Side-chain replacements in an antibody Fv designed against a Hyphomicrobiales cupin domain

The target was a cupin domain-containing protein from Hyphomicrobiales: MPRRDAGRSIALEEIKWRTWNDRIRGSVPGVSWGSLFTVEEAPGMGLVEIAPGCELPKHHHTPSEVYCVLRGTGTVRIYNKAHDLAPGTTVYIPSNSTHVTINTGDTPLLILYTFPHAAFAEVDYVIDA

The starting binder was an Fv with a heavy chain (HC) and a light chain (LC): VH: EVKLEESGGGLVQPGGSMKLSCAASGFNFKSYWFDWVRQSPEKGLEWVAEIVDLGDGDAIHYAESVKGRFTVSRDDSKSSVYLQMNSLRAEDTGIYYCSGVNFHYWGQGTLVTVSA VL: QVVLTQSPGIMSASPGEKVTITCSASSSVEKMYWFQQKPGTSPKLWIYSTSNLKSGVPARFRGSGSGTSYSLTISRMEAEDAATYYCQQEEDGIYTFGGGTKLEIK

This is the structural model for those sequences.
């Protein structure tokens, strides 16, 4: 009989954390990320953690994105509008919209980010100066 | 530790000019956006202007009461925001605050007095 | 431009009393922000996005509301809560504040 795909699960402690880097700034202080699922099987998913007072610098990408805040607080500015971040907040980031995410709190900001399934291989983060 | 510090306030005559400065430290200045907010006993808190670095230029907004008379600007190399105030009127009197990142950070304020 | 009207302008409360400060908008707004200010100090963001407490704000504070009617509530007044509270909103890059409510301790 054909094998069925039974799915899989990944706990937060299983994540392989990487330092976030960009072509303009190199290693970005206080920002780590890790992949959960690739876009080949599901909507792409990963986690980003931003230390207090640090930020994920301005960038954009062709795939739209959704944030879901798991822990901490902060602000994301998408083009000309700021959106507050708190646990349970979800944010829609339109395709090619410049955004910057800043931890304005005093604890780590942990965000689940997602991309559409149709974005295979990788998301090309275009870093804005 | 994010810190904002305003300076440049003082006494000025009606019709005069004054330039306020806001020195910012403890963060990546280019990622932040800034607002000027003033306060007087008569009007309470009043938003004045906002400046956002969009990467390919600045987005700037002004309150109607100051449009045409005030100019906000930023200098990334000095991590500073400026408010050039021209054609000052008595009703511009107040404490001027520099605030950052959707009002999460505030400076101490600088007093501007417009009086003959 | 959205006009925010706060009520009352001044009020007093004894320790332990429930306090409610209201903010009415001239047209519907999506979210309301609240600032606390004590004499001689800068305003502080107190409640953001209607109901979220800024880090360090005591749990006795609550923000609520929608549309044109918003409120800040203190479940049990304490002496350190004496301050002026301002509501604020943003629409199309333009911010407006309410006139403030001065809250005094009896």
């Amino acid at each position: 009989m054909p094998r069925r795909d039974a799915g899989r699960s990944i706990a937060l402690e299983e994540i392989k954390w990487r330092t976030w880097n960009d072509r303009i700034r190199g290693s970005v202080p206080g920002v780590s990320w890790g992949s959960l699922f690739t876009v080949e099987e599901a909507p792409g998913m990963g986690l980003v953690e931003i230390a207090p007072g640090c930020e994920l610098p301005k960038h954009h990408h062709t795939p739209s994105e959704v944030y879901c805040v798991l822990r901490g607080t902060g602000t994301v500015r998408i083009y000309n509008k700021a959106h507050d971040l708190a646990p349970g907040t979800t944010v829609y980031i339109p395709s090619n919209s410049t955004h910057v995410t800043i931890n304005t709190g005093d604890t780590p900001l942990l965000i689940l980010y997602t991309f559409p399934h149709a974005a295979f291989a990788e998301v090309d983060y275009v870093i804005d100066a | 530790e994010v810190k904002l510090e305003e300076s440049g306030g003082g006494l000025v005559q009606p019709g005069g000019s004054m330039k306020l400065s806001c020195a910012a430290s403890g963060f990546n200045f280019k990622s932040y956006w800034f607002d000027w907010v003033r306060q007087s006993p008569e009007k309470g808190l009043e938003w004045v202007a906002e400046i956002v670095d969009l990467g390919d230029g600045d987005a700037i907004h002004y309150a109607e009461s100051v449009k045409g008379r005030f100019t906000v600007s930023r200098d990334d190399s000095k991590s500073s925001v400026y408010l050039q105030m021209n054609s000052l009127r008595a009703e511009d009197t107040g404490i001027y605050y520099c605030s950052g990142v959707n009002f999460h950070y505030w400076g101490q304020g600088t007093l501007v007095t417009v009086s003959a | 431009q959205v006009v925010l009207t706060q009520s009352p302008g001044i009020m007093s409360a004894s320790p332990g009393e429930k306090v409610t400060i209201t903010c009415s908008a001239s047209s519907s707004v999506e979210k309301m922000y609240w600032f606390q200010q004590k004499p001689g100090t800068s305003p502080k963001l107190w409640i953001y996005s209607t109901s979220n407490l800024k880090s360090g704000v005591p749990a006795r504070f609550r923000g609520s509301g929608s549309g044109t009617s918003y409120s800040l509530t203190i479940s049990r007044m304490e002496a350190e809560d004496a301050a002026t509270y301002y509501c604020q909103q943003e629409e199309d890059g333009i911010y407006t504040f309410g006139g403030g409510t001065k809250l005094e301790i009896k």

The site consisted of strands and adjoining loops. On the target, Thr75, Ala82, Ile102 and Thr104 offered a packing surface, accompanied by the charged Glu55, Lys58, Arg77, Lys81 and Asp84. Antibody residues are marked HC or LC and numbered sequentially along each chain; unmarked residues belong to the target. All structures and effects on binding were computed, not measured.

Against the target, the HC Val101His mutant was predicted to perform worse than its parent, the starting design. The CDR-H3 valine had rested against Ile102 and Thr104. A larger, polar ring may fit poorly there, but the mutant could not be placed reliably, leaving the cause uncertain. Valine was retained.

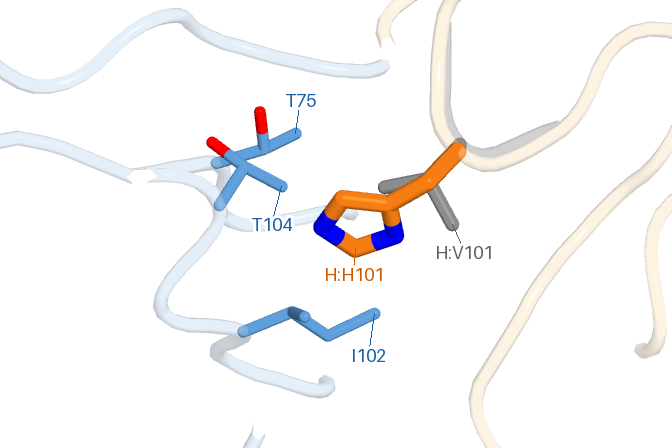
HC Val101His is laid onto the parent's pose beside Thr75, Ile102 and Thr104, with the old side chain gray, the new one orange and target residues blue. The close-ups each come from a single predicted structure, whose polar contacts are dashed; a bond that most other predictions lack is treated as absent in the text.

The paired HC Ser31Asp and LC Gly93Lys changes helped predicted binding. In CDR-H1, the aspartate exchanged serine's hydrogen bond to Glu55 for a salt bridge with Arg25 and a hydrogen bond to the Lys58 backbone. In CDR-L3, lysine bonded to the Asn80 backbone, where glycine had made no lasting contact. Together these gains apparently outweighed placing an acid near Glu55, and the mutant became the parent.

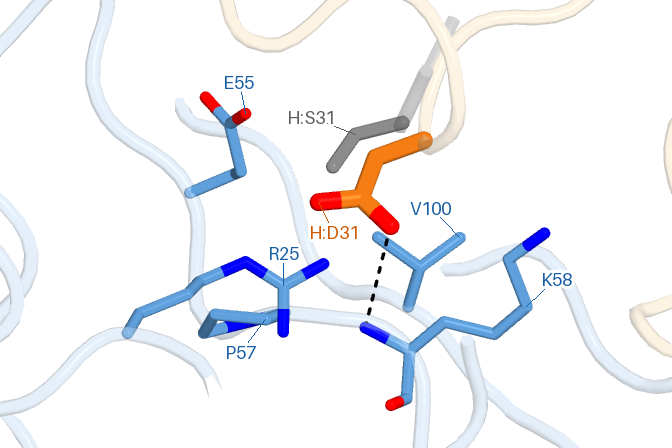
HC Ser31Asp is shown with Arg25, Glu55, Pro57, Lys58 and Val100.

LC Tyr48Phe made modelled binding stronger and was kept. This framework ring lay against Thr73 and Asp84 with or without its hydroxyl, while some HC contacts were lost elsewhere. The contacts therefore did not explain the gain.

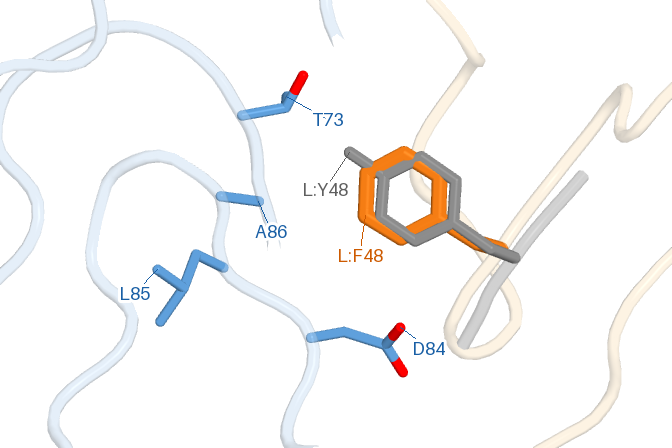
LC Tyr48Phe is shown with Thr73, Asp84, Leu85 and Ala86.

Once HC Val52Asp and LC Ser49Asn were introduced, the computed interaction strengthened. The CDR-H2 valine had merely packed against Arg77, whereas aspartate also paired with its positive charge. In CDR-L2, asparagine replaced serine's packing on Asp84 with a hydrogen bond to that residue's backbone. Either could have contributed, and both were carried forward.

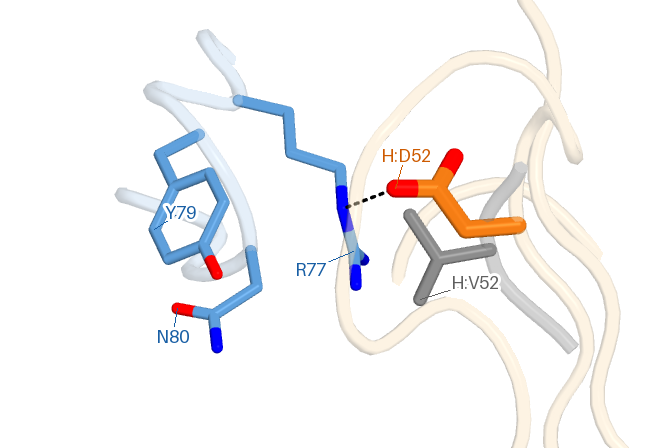
HC Val52Asp appears beside Arg77, Tyr79 and Asn80.

Predicted binding after HC Phe27Asp and LC Lys54Asn was worse than that of the parent, so both were dropped. Neither side chain at HC position 27 engaged the target steadily, but shortening the CDR-L2 lysine removed a hydrogen bond to the Thr104 backbone. HC Val101 also lost contact with Thr75 and Thr104, suggesting that this region had loosened.

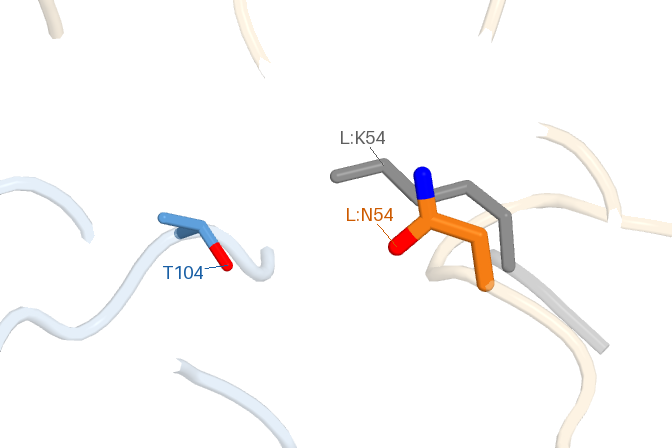
LC Lys54Asn appears beside Thr104.

The mutant carrying HC Val101Leu and HC Tyr105Glu was predicted to perform far worse than the parent and was discarded. Leucine still met Ile102 and Thr104 but lacked the contact that valine made with Thr75, while glutamate gave up the tyrosine's packing on Thr104. Both CDR-H3 replacements plausibly spoiled the fit to this uncharged surface.

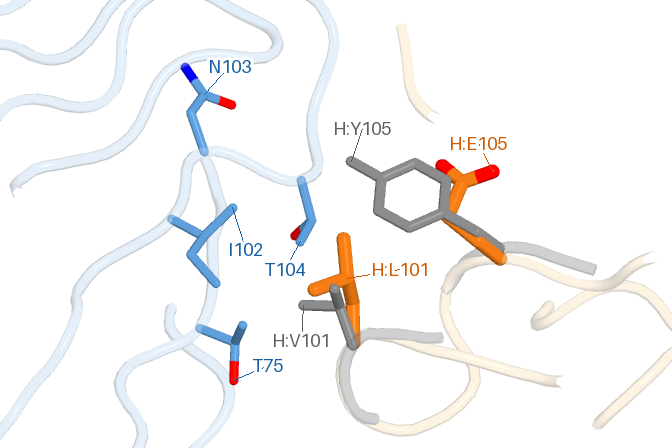
HC Val101Leu and HC Tyr105Glu are shown with Thr75, Ile102, Asn103 and Thr104.

The LC Phe48Glu change hurt predicted binding severely, and phenylalanine stayed. The ring had covered Thr73, Asp84 and Ala86; glutamate lost that packing and brought a negative charge close to Asp84. Repulsion probably compounded the loss of the aromatic surface.

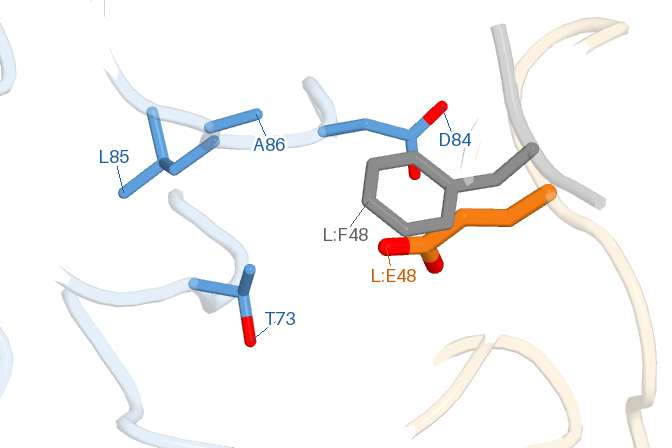
LC Phe48Glu is drawn with Thr73, Asp84, Leu85 and Ala86.

HC Asn28Thr with LC Lys93Asn made computed binding stronger, and both entered the parent. The CDR-H1 threonine still touched Glu55, although without the earlier hydrogen bond. The LC lysine had sat near the similarly charged Arg77. Asparagine removed that likely repulsion and bonded to both the backbone and side chain of Asn80, while LC Glu90 regained a salt bridge with Lys81.

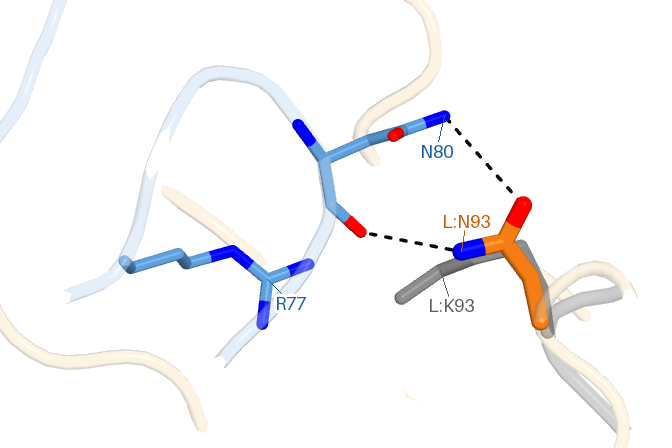
LC Lys93Asn is drawn with Arg77 and Asn80.

Once HC Trp33Gln and LC Asn49Lys were introduced, the modelled interaction weakened sharply, and neither was kept. The CDR-H1 tryptophan had spanned Thr75, Arg77, Ala82 and Ile102, whereas glutamine reached only Arg77. The lysine lay against Asp84 without asparagine's backbone hydrogen bond, and HC Asp31 lost its links to Arg25 and Lys58. Removal of the broad indole ring was a likely, though not isolated, cause.

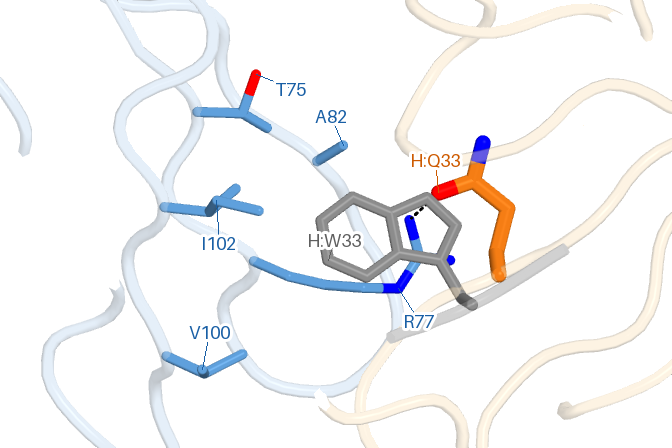
HC Trp33Gln is shown with Thr75, Arg77, Ala82, Val100 and Ile102.

Binding after HC Asp31Ile and LC Asn49Ser was predicted to be far worse than that of the parent, which remained unchanged. Isoleucine preserved packing on Glu55 and Val100 but not the aspartate's polar links to Arg25 and Lys58. The restored serine only grazed Asp84. Packing alone apparently could not compensate for the bonds lost on both chains.

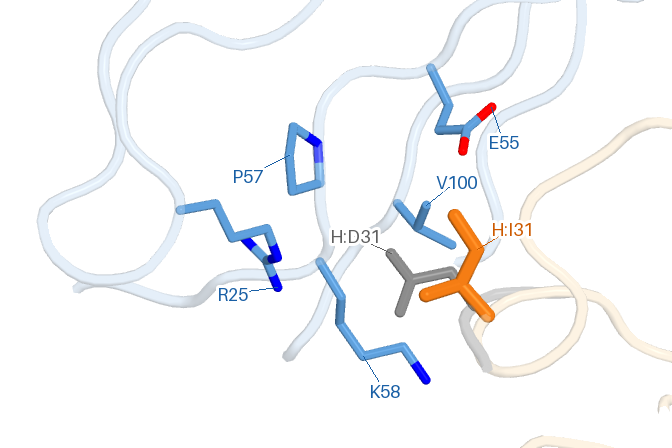
HC Asp31Ile appears among Arg25, Glu55, Pro57, Lys58 and Val100.

Against the target, the mutant with HC Trp33Glu and HC His104Lys performed far worse than the parent in the prediction and was set aside. The tryptophan's packing disappeared, as did the CDR-H3 histidine's hydrogen bonds to Thr75 and Asp84. The antibody adopted a different pose, pairing the glutamate with Lys16 and the lysine with Glu13 and Glu14. These salt bridges seemed a poor substitute for the original interface.

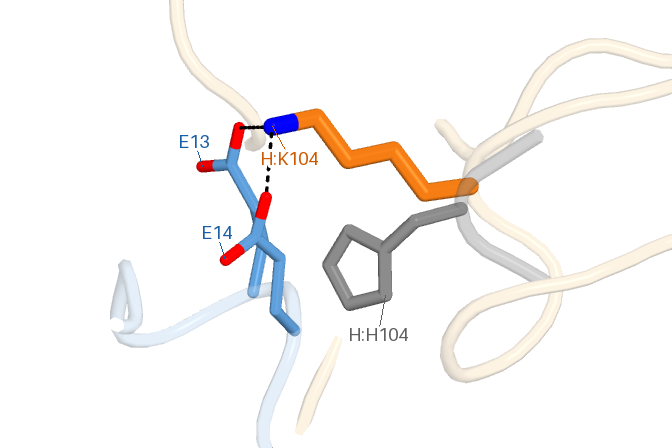
HC His104Lys is shown near Glu13 and Glu14, with the parent laid onto the new pose.

The combined HC Tyr32Glu, HC Asp52Gly and LC Asn93His changes greatly hurt expected binding and were rejected. Glutamate kept the tyrosine's contact with Ile102 but placed an acid near Glu55. Glycine abolished the salt bridge to Arg77, and histidine only brushed Asn80 and Lys81, losing the asparagine's hydrogen bonds. Each offered a plausible penalty, but their shares could not be separated.

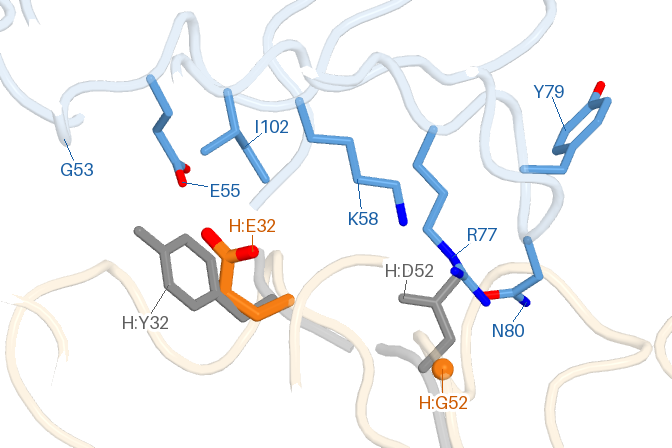
HC Tyr32Glu and HC Asp52Gly are drawn with target residues including Glu55, Arg77, Asn80 and Ile102.

HC Phe27Tyr with HC Asp56Ser made little difference to predicted binding, and the parent stood. Tyrosine added Gly53 to the contact that phenylalanine now made with Pro29. In CDR-H2, serine held Lys58 by a hydrogen bond in place of a salt bridge. The effects may have been small or may have cancelled.

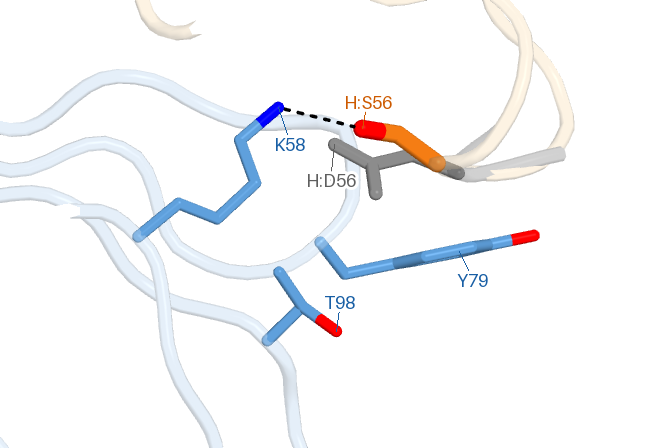
HC Asp56Ser appears beside Lys58, Tyr79 and Thr98.

Once HC Tyr32Phe was introduced, the computed interaction persisted essentially unaltered. Both rings packed against Ile102, suggesting that the hydroxyl was dispensable at this CDR-H1 position. Tyrosine was retained.

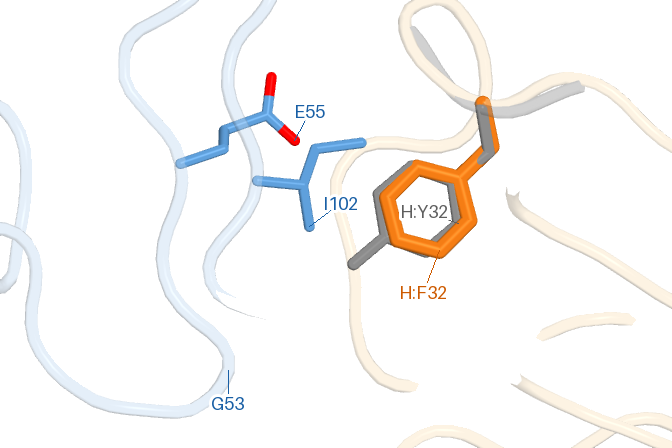
HC Tyr32Phe is shown with Gly53, Glu55 and Ile102.

Predicted binding after HC Phe27Ile, HC Thr28Tyr and LC Tyr95Phe was better than that of the parent, and all three were kept. Isoleucine gave up the contact with Pro29, and the new tyrosine lay against Arg25, whereas threonine had met Glu55. Neither ring at LC position 95, in CDR-L3, touched the target consistently, although LC Ser55 gained packing on Asp106. Aromatic rings often pair well with arginine, but no single replacement could be credited.

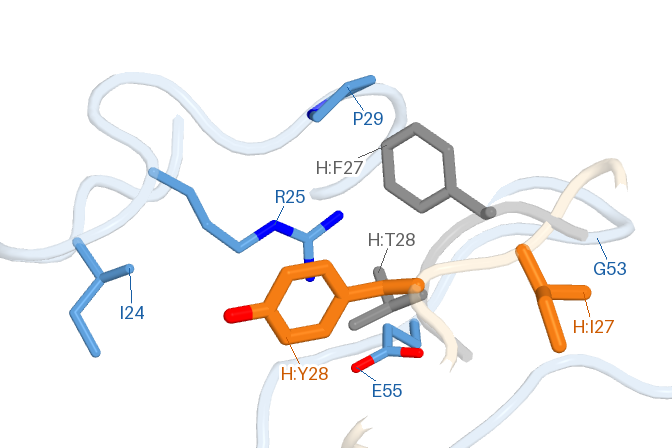
HC Thr28Tyr and HC Phe27Ile are shown with Ile24, Arg25, Pro29, Gly53 and Glu55.

This mutant was the best overall, with a confidently modelled interface and far better predicted binding than the start: VH: EVKLEESGGGLVQPGGSMKLSCAASGIYFKDYWFDWVRQSPEKGLEWVAEIDDLGDGDAIHYAESVKGRFTVSRDDSKSSVYLQMNSLRAEDTGIYYCSGVNFHYWGQGTLVTVSA VL: QVVLTQSPGIMSASPGEKVTITCSASSSVEKMYWFQQKPGTSPKLWIFNTSNLKSGVPARFRGSGSGTSYSLTISRMEAEDAATYYCQQEEDNIFTFGGGTKLEIK

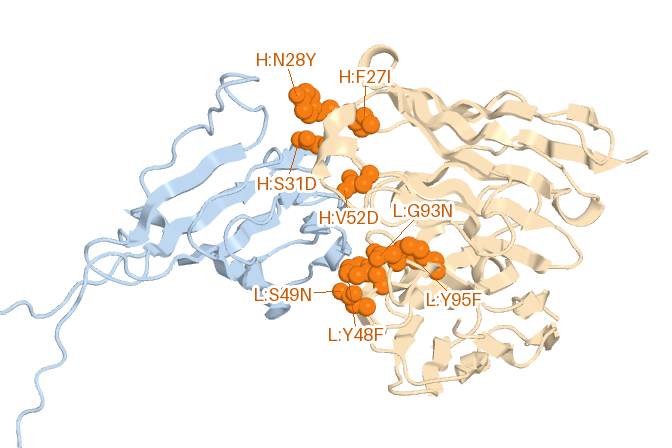
The final complex is shown with the target pale blue, the binder pale orange and side chains that differ from the start as orange spheres.

Overall, the predictions favored a binder that packed the broad ring of HC Trp33 and the compact HC Val101 against Thr75 and Ile102. Further rings accompanied them: tyrosine or phenylalanine at HC position 32 on Ile102, HC His104 and HC Tyr105 on Thr104, and LC Phe48 over Thr73, Asp84 and Ala86. Around this packing, the preferred designs met Arg77 with the acidic HC Glu50 and HC Asp52, the Lys58 backbone with HC Asp31, and the Thr104 backbone with LC Lys54. Neutral amides at LC positions 49 and 93 served the backbones of Asp84 and Asn80. In the best design, HC Tyr28 lay against Arg25, and the earlier salt bridge from HC Asp31 was absent.

The predictions disfavored an acid at LC position 48 beside Asp84, as well as mutants that enlarged HC Val101, exchanged contacting rings for charged or polar side chains, or removed the aspartates at HC positions 31 and 52. Only the preferences at LC position 48 and HC positions 32 and 101 had support from single replacements; the rest were inferred from combined replacements and modelled contacts.